# Fitting a nanobody to a YdhG-like domain

A proline sits in a helix on the surface of our target, a YdhG-like domain-containing protein from Bacteroidota, with a glutamate right beside it. The binder is a 113-residue nanobody. The structures here are all models, so every effect on binding is a prediction rather than a measurement.

Target sequence: MIRIAEDFITNLPPGEKQLVEALRSIVLSCSPAFVEKLSYGVPYYFLHRRVCFIWPASAGAAGIDEGVLLGFCYGNLLSNEQGLLEIDGRKQVYMITIRELSDIKPELFCEIIHEAILVDEGFRKK

Starting nanobody: DVQLQASGGGSVQAGGSLRLSCVASQNIFPHAILGWYRQVPGSQRERVALIVSSVLYYAGSVEGRFTISRDNAKNSIYLQMNNLKPEDSAVYYCRANYGRIYWGQGTQVTVSS

Predicted complex (target, then binder):
């Protein structure tokens, strides 16, 4: 059965739904080549490898009680010039915690995602 | 590539209204981030409004007076500008983020006192 992210979003609590929809649009706007799949029950975005994911608190195991995580699978390879990536002692996966719409910075998030796309391009065999 | 065609600018008296339109050359909805920016000569383009999925963002100087909207079937976005002020005079550009950033050619809005 093909499960698409729209079904996942439809079943989210109202407080998470709008946040996830906005984050999804930002991610997908950065590359038409992204493949969206559910991994661990949440949306992951792939190019050559996993690039990023959207993990609402309601999905469990996120380490947050409320809100939504925008996670970067190779966050350790990103510049973090915007100062938005939360490291929290992690070695590779860095995240941004979004609790309300004002936490979403569309232009800054696009900058981070475009950098992550460039990192992923480095995984392509030459 | 996506081409954006902006229209609807013109001259109006302060307090007047204008509606800007921008048509995309292909269907980039629903995933594109769509918006309107404006530029006064000698300044950088500044964001006026964005659509991110169902979320709308406005510059504080236009909030309550301007409304951004879209019509996915027509590949179009709009900016309804009410209660216009001379400070709103600028060239208005539509912008789409869809794989890369695309800009429309701009449309002049002139508000006289």
């Amino acid at each position: 059965m093909i499960r698409i992210a729209e079904d996942f979003i439809t079943n989210l609590p109202p407080g998470e739904k709008q946040l996830v929809e906005a984050l999804r649009s930002i991610v997908l706007s950065c590359s038409p080549a992204f493949v969206e799949k559910l991994s661990y029950g949440v949306p992951y975005y792939f190019l050559h490898r996993r690039v990023c994911f959207i993990w609402p608190a309601s999905a469990g195991a996120a380490g947050i009680d409320e809100g939504v995580l925008l996670g970067f699978c190779y966050g350790n390879l990103l510049s973090n010039e915007q100062g938005l990536l939360e490291i929290d002692g992690r070695k590779q996966v860095y995240m941004i915690t979004i609790r309300e719409l004002s936490d979403i910075k569309p232009e800054l998030f696009c900058e981070i995602i475009h950098e992550a796309i460039l990192v992923d391009e480095g995984f392509r065999k030459k | 590539d996506v081409q954006l065609q902006a229209s609807g600018g013109g001259s109006v008296q302060a307090g007047g209204s204008l509606r800007l339109s921008c048509v995309a050359s292909q269907n980039i909805f629903p995933h594109a981030i769509l918006g309107w920016y404006r530029q006064v000569p000698g300044s950088q383009r500044e964001r006026v409004a964005l659509i991110v999925s169902s979320v709308l963002y406005y510059a504080g100087s236009v909030e309550g007076r301007f409304t951004i909207s879209r019509d996915n079937a027509k590949n179009s976005i709009y900016l309804q500008m009410n209660n216009l002020k001379p400070e709103d005079s600028a060239v208005y550009y539509c912008r789409a983020n869809y794989g890369r950033i695309y800009w429309g050619q701009g449309t002049q809005v002139t508000v006289s006192s």

Numbering runs sequentially along each chain, not by an antibody scheme.

At the start, the nanobody's CDR2 residues Leu50, Val52 and Tyr57 gather around that proline, the target's Pro106. Framework residues Tyr37 and Arg47 meet the neighboring Glu107 with a hydrogen bond and a salt bridge. CDR1 and CDR3 lie against a second target helix, around Ile26 and Ser29. Each candidate is compared with the parent, the best design so far.

## Y57F

What happens to affinity when Y57F is introduced? Predicted affinity rises. In CDR2, Tyr57 rests on the target's Pro106, while phenylalanine keeps that contact and adds Ile104. A ring without a hydroxyl probably suits these nonpolar neighbors better. This candidate becomes the parent.

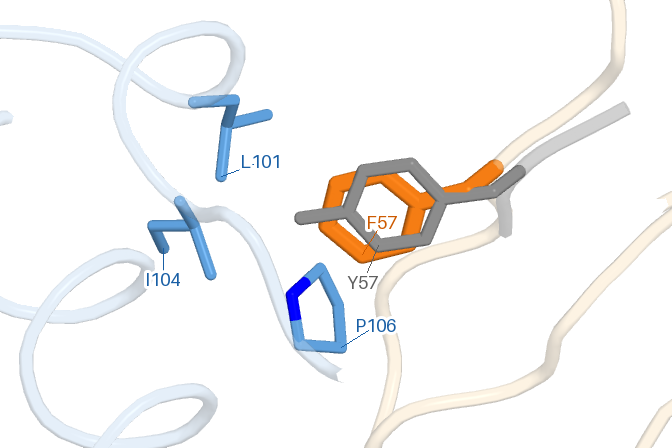
Y57F beside target Leu101, Ile104 and Pro106, with the old side chain gray, the new one orange and target residues blue. Only one of the repeated predictions is pictured each time, with dashes for its possible hydrogen bonds; only those that persist from model to model count as bonds in the text.

## L50I and S53T

Gain, loss or no change from L50I with S53T? A large predicted loss. Ile50 still meets the target's Pro106, but Thr53 lies against Ser25 where Ser53 touched Glu21. New contacts, from nanobody Tyr37 to Glu107 and Asn97 to Ser29, don't compensate. Both CDR2 mutations add a branch near the backbone, which may fit poorly, though neither can be singled out.

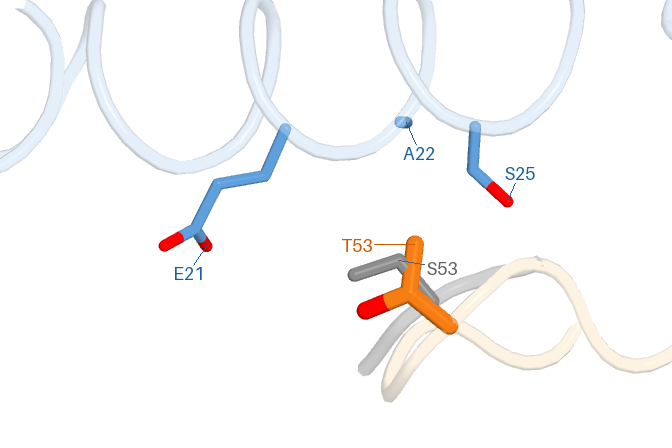
S53T near target Glu21, Ala22 and Ser25.

## S53A and N97A

Is binding preserved with S53A and N97A? Preserved and greatly improved, the models predict. Ala53 keeps serine's contact with the target's Glu21. In CDR3, Asn97 only grazes target Ser29 and Cys110, and alanine grazes just Ser29. Shedding polar groups with no evident hydrogen-bond partner on the target may help, but the credit belongs to the pair. Both carry forward.

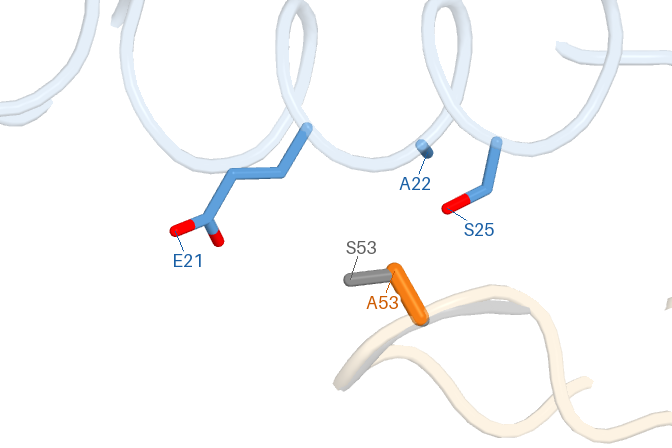
S53A near target Glu21, Ala22 and Ser25.

## I33Y

Does I33Y compromise binding? Yes, predicted binding suffers badly. In CDR1, Ile33 nestles against the target's Ile26 and Ser29. With tyrosine there, the nanobody has no reliable modeled placement, so there are no new contacts to read. The ring may simply be too large.

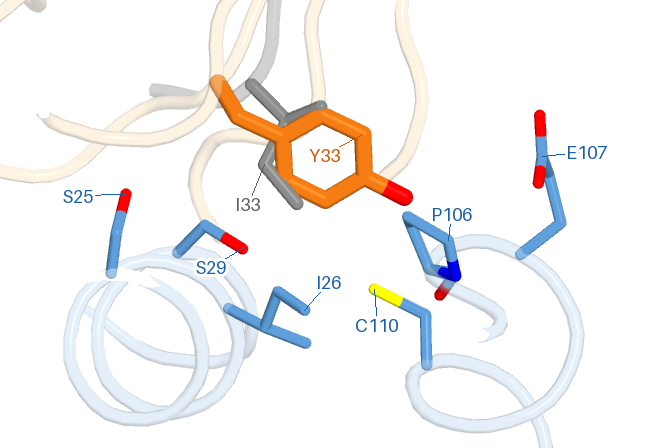
I33Y among target Ser25, Ile26, Ser29, Pro106, Glu107 and Cys110.

## V55D

Does V55D help or hurt? Neither, by prediction. Val55 in CDR2 touches the target's Gln18 and Leu101. Aspartate keeps both and hydrogen-bonds to Gln18, while nanobody Ile33 picks up Ser25 and Phe57 picks up Leu101. The cost of drawing a charge out of water may cancel these gains. The parent keeps valine.

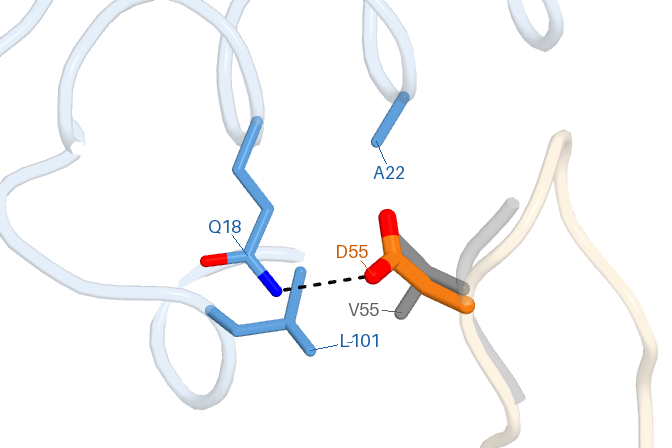
V55D near target Gln18, Ala22 and Leu101.

## A53G

How does affinity respond to A53G? Predicted affinity holds steady. Glycine gives up alanine's contact with the target's Glu21 and merely brushes Ser25. Nanobody His31 loses a hydrogen bond to Ser25, while Ile33 gains contact with Ser25 and Val55 with Ala22. The methyl group seems dispensable, but removing it earns nothing, so alanine stays.

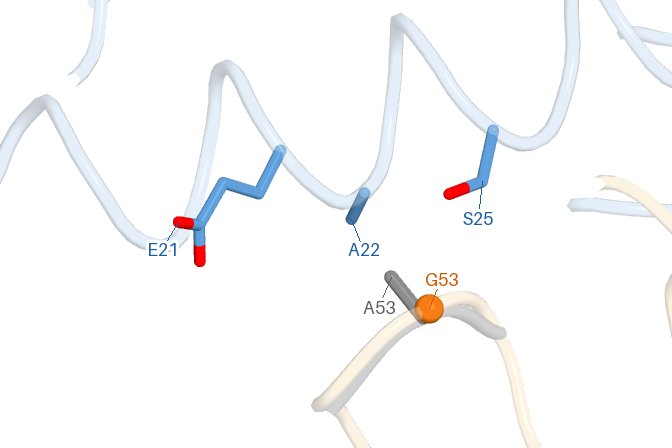
A53G near target Glu21, Ala22 and Ser25.

## L50Y and Y98S

Gain, loss or no change from L50Y with Y98S? A heavy predicted loss. In the parent, Leu50 covers the target's Pro106, and CDR3's Tyr98 lies across Ser29 and Pro32. The candidate has no trustworthy modeled arrangement. Crowding at 50, lost ring packing at 98, or both could be responsible.

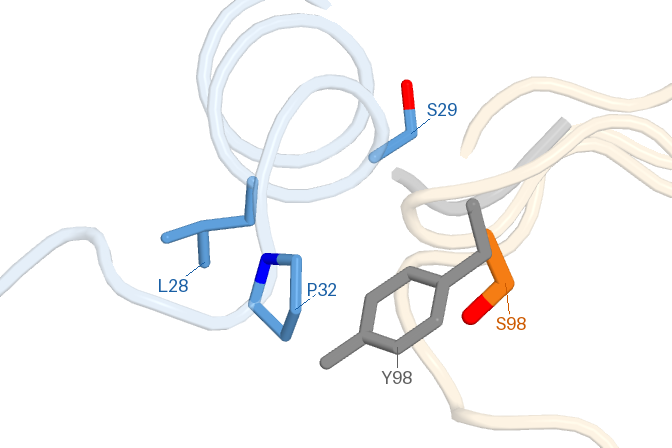
Y98S beside target Leu28, Ser29 and Pro32.

## I33R and S54R

Does binding survive I33R with S54R? It is predicted to weaken sharply. Arg33 hydrogen-bonds to the target's Ser29 and reaches Cys110, but abandons Ile26. In CDR2, Ser54's hydrogen bond to Glu21 gives way to a glancing arginine contact, despite the opposite charges. Nanobody Tyr37 also loses its bond to Glu107, though Val55 gains Ala22. Together, the long side chains appear to disturb both ends of the site.

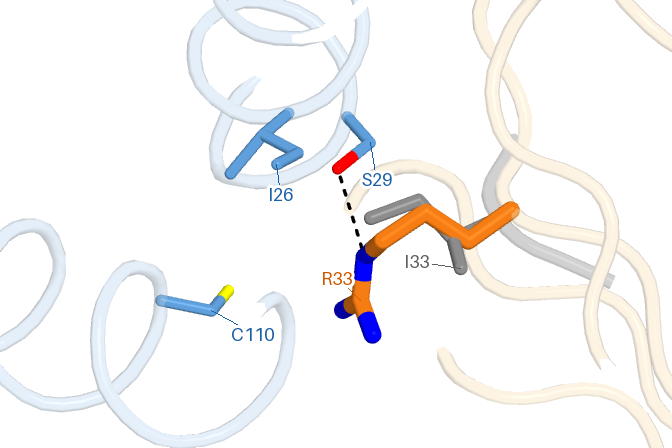
I33R near target Ile26, Ser29 and Cys110.

## Y98F

Does Y98F compromise binding? No, predicted binding is intact. Phenylalanine keeps tyrosine's contact with the target's Pro32 and drops Ser29, while nanobody His31 gains packing against Ser25. The hydroxyl looks optional, but with no clear gain the parent keeps tyrosine.

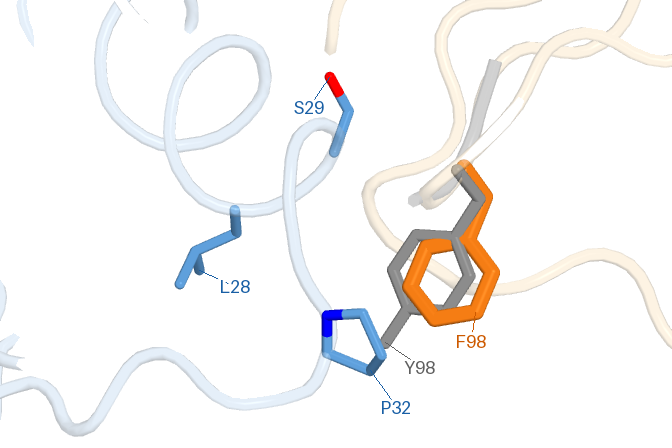
Y98F beside target Leu28, Ser29 and Pro32.

## F29H

Does F29H help or hurt? It is predicted to help. Neither phenylalanine nor histidine at this CDR1 position touches the target consistently, so direct contacts can't explain the result. Nearby, nanobody His31 and Ile33 both gain packing against target Ser25, perhaps because the loop settles differently. This candidate is the new parent.

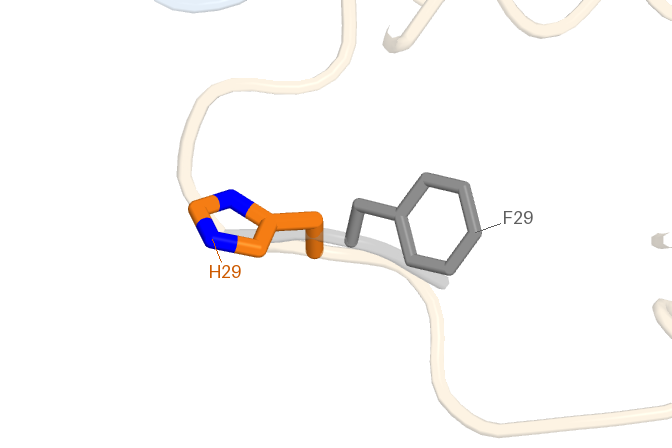
F29H, with no target residue close enough to draw.

## L50F

What does L50F do to affinity? Predicted affinity falls. Phenylalanine keeps leucine's contact with the target's Pro106 and extends to Glu107. Extra contact need not be favorable: the ring may crowd a glutamate already engaged by the nanobody's Tyr37 and Arg47. Leucine stays.

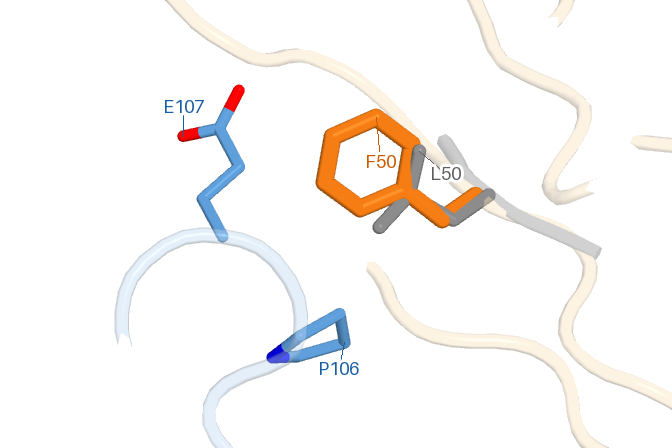
L50F beside target Pro106 and Glu107.

## G99K

Gain, loss or no change from G99K? A predicted loss. In CDR3, Gly99 makes a backbone-to-backbone hydrogen bond with the target's Ser29. Lysine retains it and adds contact with Pro32, but nanobody Ile33 slips off Ser25. The long, charged side chain finds no salt bridge and may nudge the nanobody out of position.

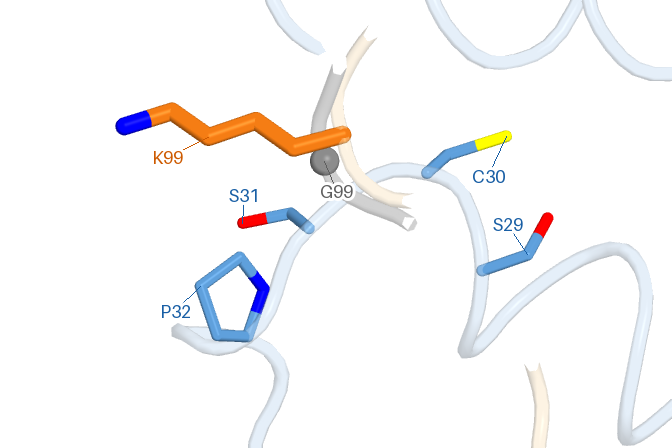
G99K near target Ser29, Cys30, Ser31 and Pro32.

## I33W and A53V

Is binding preserved with I33W and A53V? No, it is predicted to drop steeply. The parent's Ile33 meets target Ser25, Ile26 and Ser29, and its Ala53 meets Glu21. With both enlarged, the models cannot place the nanobody with confidence. The earlier tyrosine result makes tryptophan a suspect, but valine may contribute too.

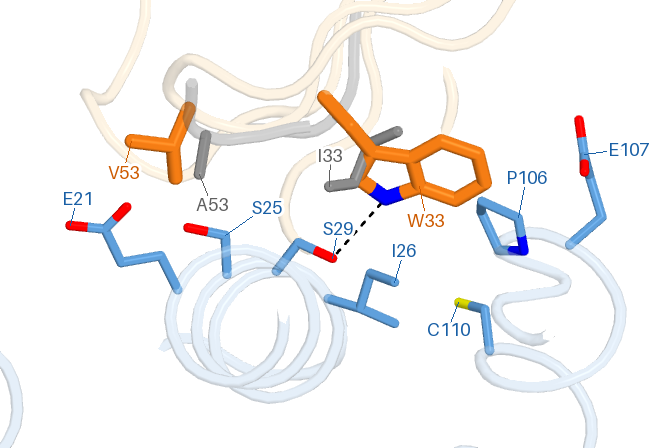
I33W and A53V among target Glu21, Ser25, Ile26, Ser29, Pro106, Glu107 and Cys110.

## I33T

Does I33T compromise binding? Yes, severely, according to the prediction. Threonine is branched like isoleucine, but shorter and polar. It loses the target's Ser25 and Ile26 and only skims Ser29, while nanobody His31 loses its packing on Ser25. Avoiding bulk is apparently not enough: this position also seems to need isoleucine's nonpolar reach.

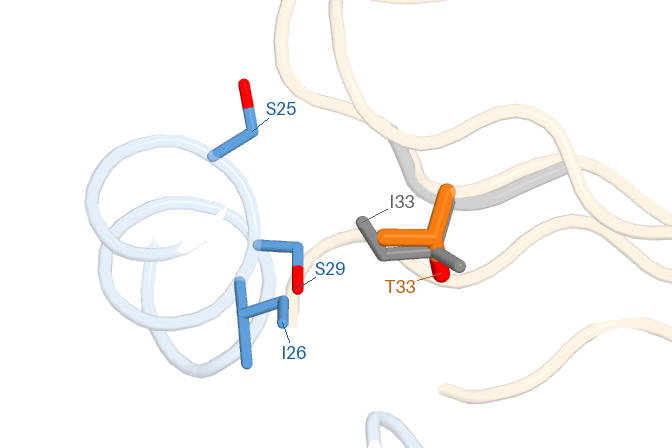
I33T near target Ser25, Ile26 and Ser29.

## V52L

Does V52L help or hurt? It hurts predicted binding. Val52 bridges two target helices, touching Ala22 and Ile26 on one and Pro106 on the other. Leucine loses Pro106. Nanobody Val55 and Phe57 gain Ala22, and Phe57 gains Leu101, but His31 leaves Ser25 and Ala53 leaves Glu21. The longer side chain seems to shift the whole fit, so valine stays.

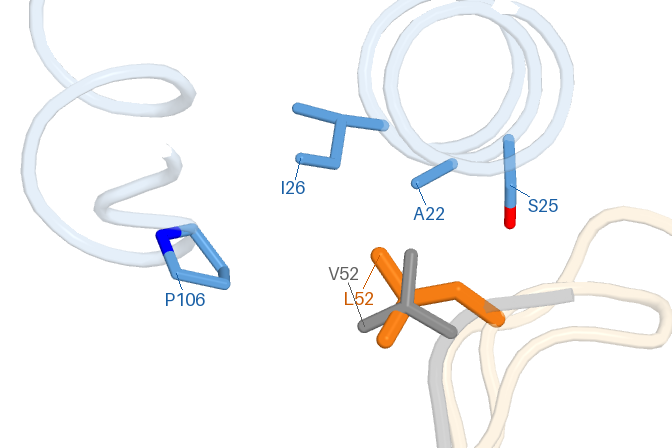
V52L among target Ala22, Ser25, Ile26 and Pro106.

## G99N

What happens to affinity with G99N? Predicted affinity stays level. Like lysine, asparagine keeps the backbone bond to the target's Ser29 and adds Pro32, but this time nanobody Ile33 stays on Ser25. A shorter, neutral side chain may be easier to accommodate. The parent keeps glycine.

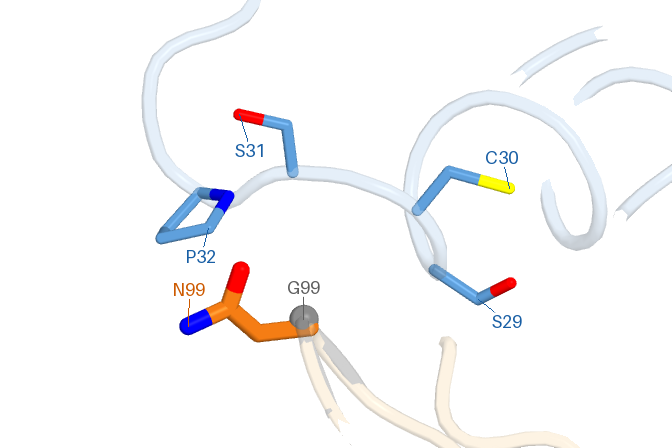
G99N near target Ser29, Cys30, Ser31 and Pro32.

## Y98W

Gain, loss or no change from Y98W? No real predicted change. Tryptophan keeps tyrosine's contacts with the target's Ser29 and Pro32 and adds Leu28. This spot seems to accept aromatic rings of different sizes without rewarding the extra surface. Tyrosine stays.

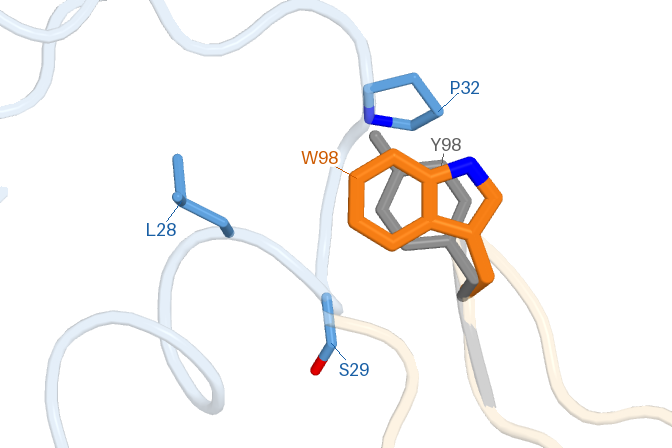
Y98W beside target Leu28, Ser29 and Pro32.

## The best design

The best design carries F29H, S53A, Y57F and N97A. It is predicted to bind far better than the starting nanobody, with a confidently modeled interface.

Final sequence: DVQLQASGGGSVQAGGSLRLSCVASQNIHPHAILGWYRQVPGSQRERVALIVASVLFYAGSVEGRFTISRDNAKNSIYLQMNNLKPEDSAVYYCRAAYGRIYWGQGTQVTVSS

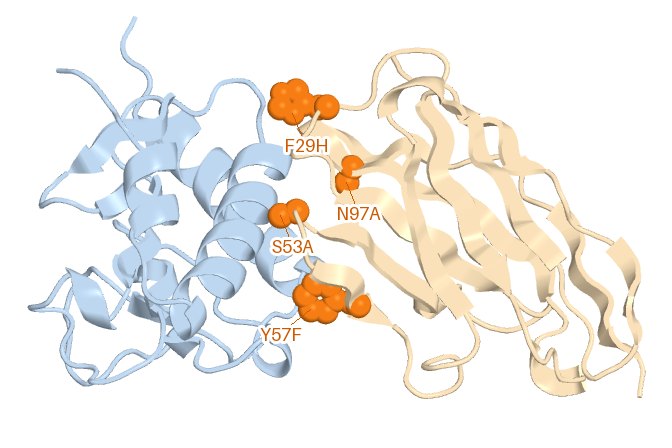
The final complex, with the target pale blue, the nanobody pale orange and side chains that differ from the start as orange spheres.

## What this target wants

The predictions favor a closely fitted nonpolar core: nanobody Ile33 against target Ile26, Val52 spanning Ile26 and Pro106, Leu50 on Pro106, and Phe57 over Ile104 and Pro106.

Around that core, the best model pairs nanobody Tyr37 and Arg47 with target Glu107, Ser54 with Glu21, His31 with Ser25, and the Gly99 backbone with Ser29, although most of these bonds are not tested individually. The predictions also favor alanines at nanobody positions 53 and 97 as a pair, and histidine at 29, probably acting indirectly. There is some freedom elsewhere: position 53 accepts glycine, 55 aspartate, 98 any of the three aromatics tried, and 99 asparagine.

The models argue against bulky or polar replacements at 33, a ring at 50, leucine at 52 and lysine at 99. Branched residues at 53 and arginine at 54 are also suspect, though they appear only alongside other mutations. On this surface, a new contact is rarely enough by itself to improve predicted binding.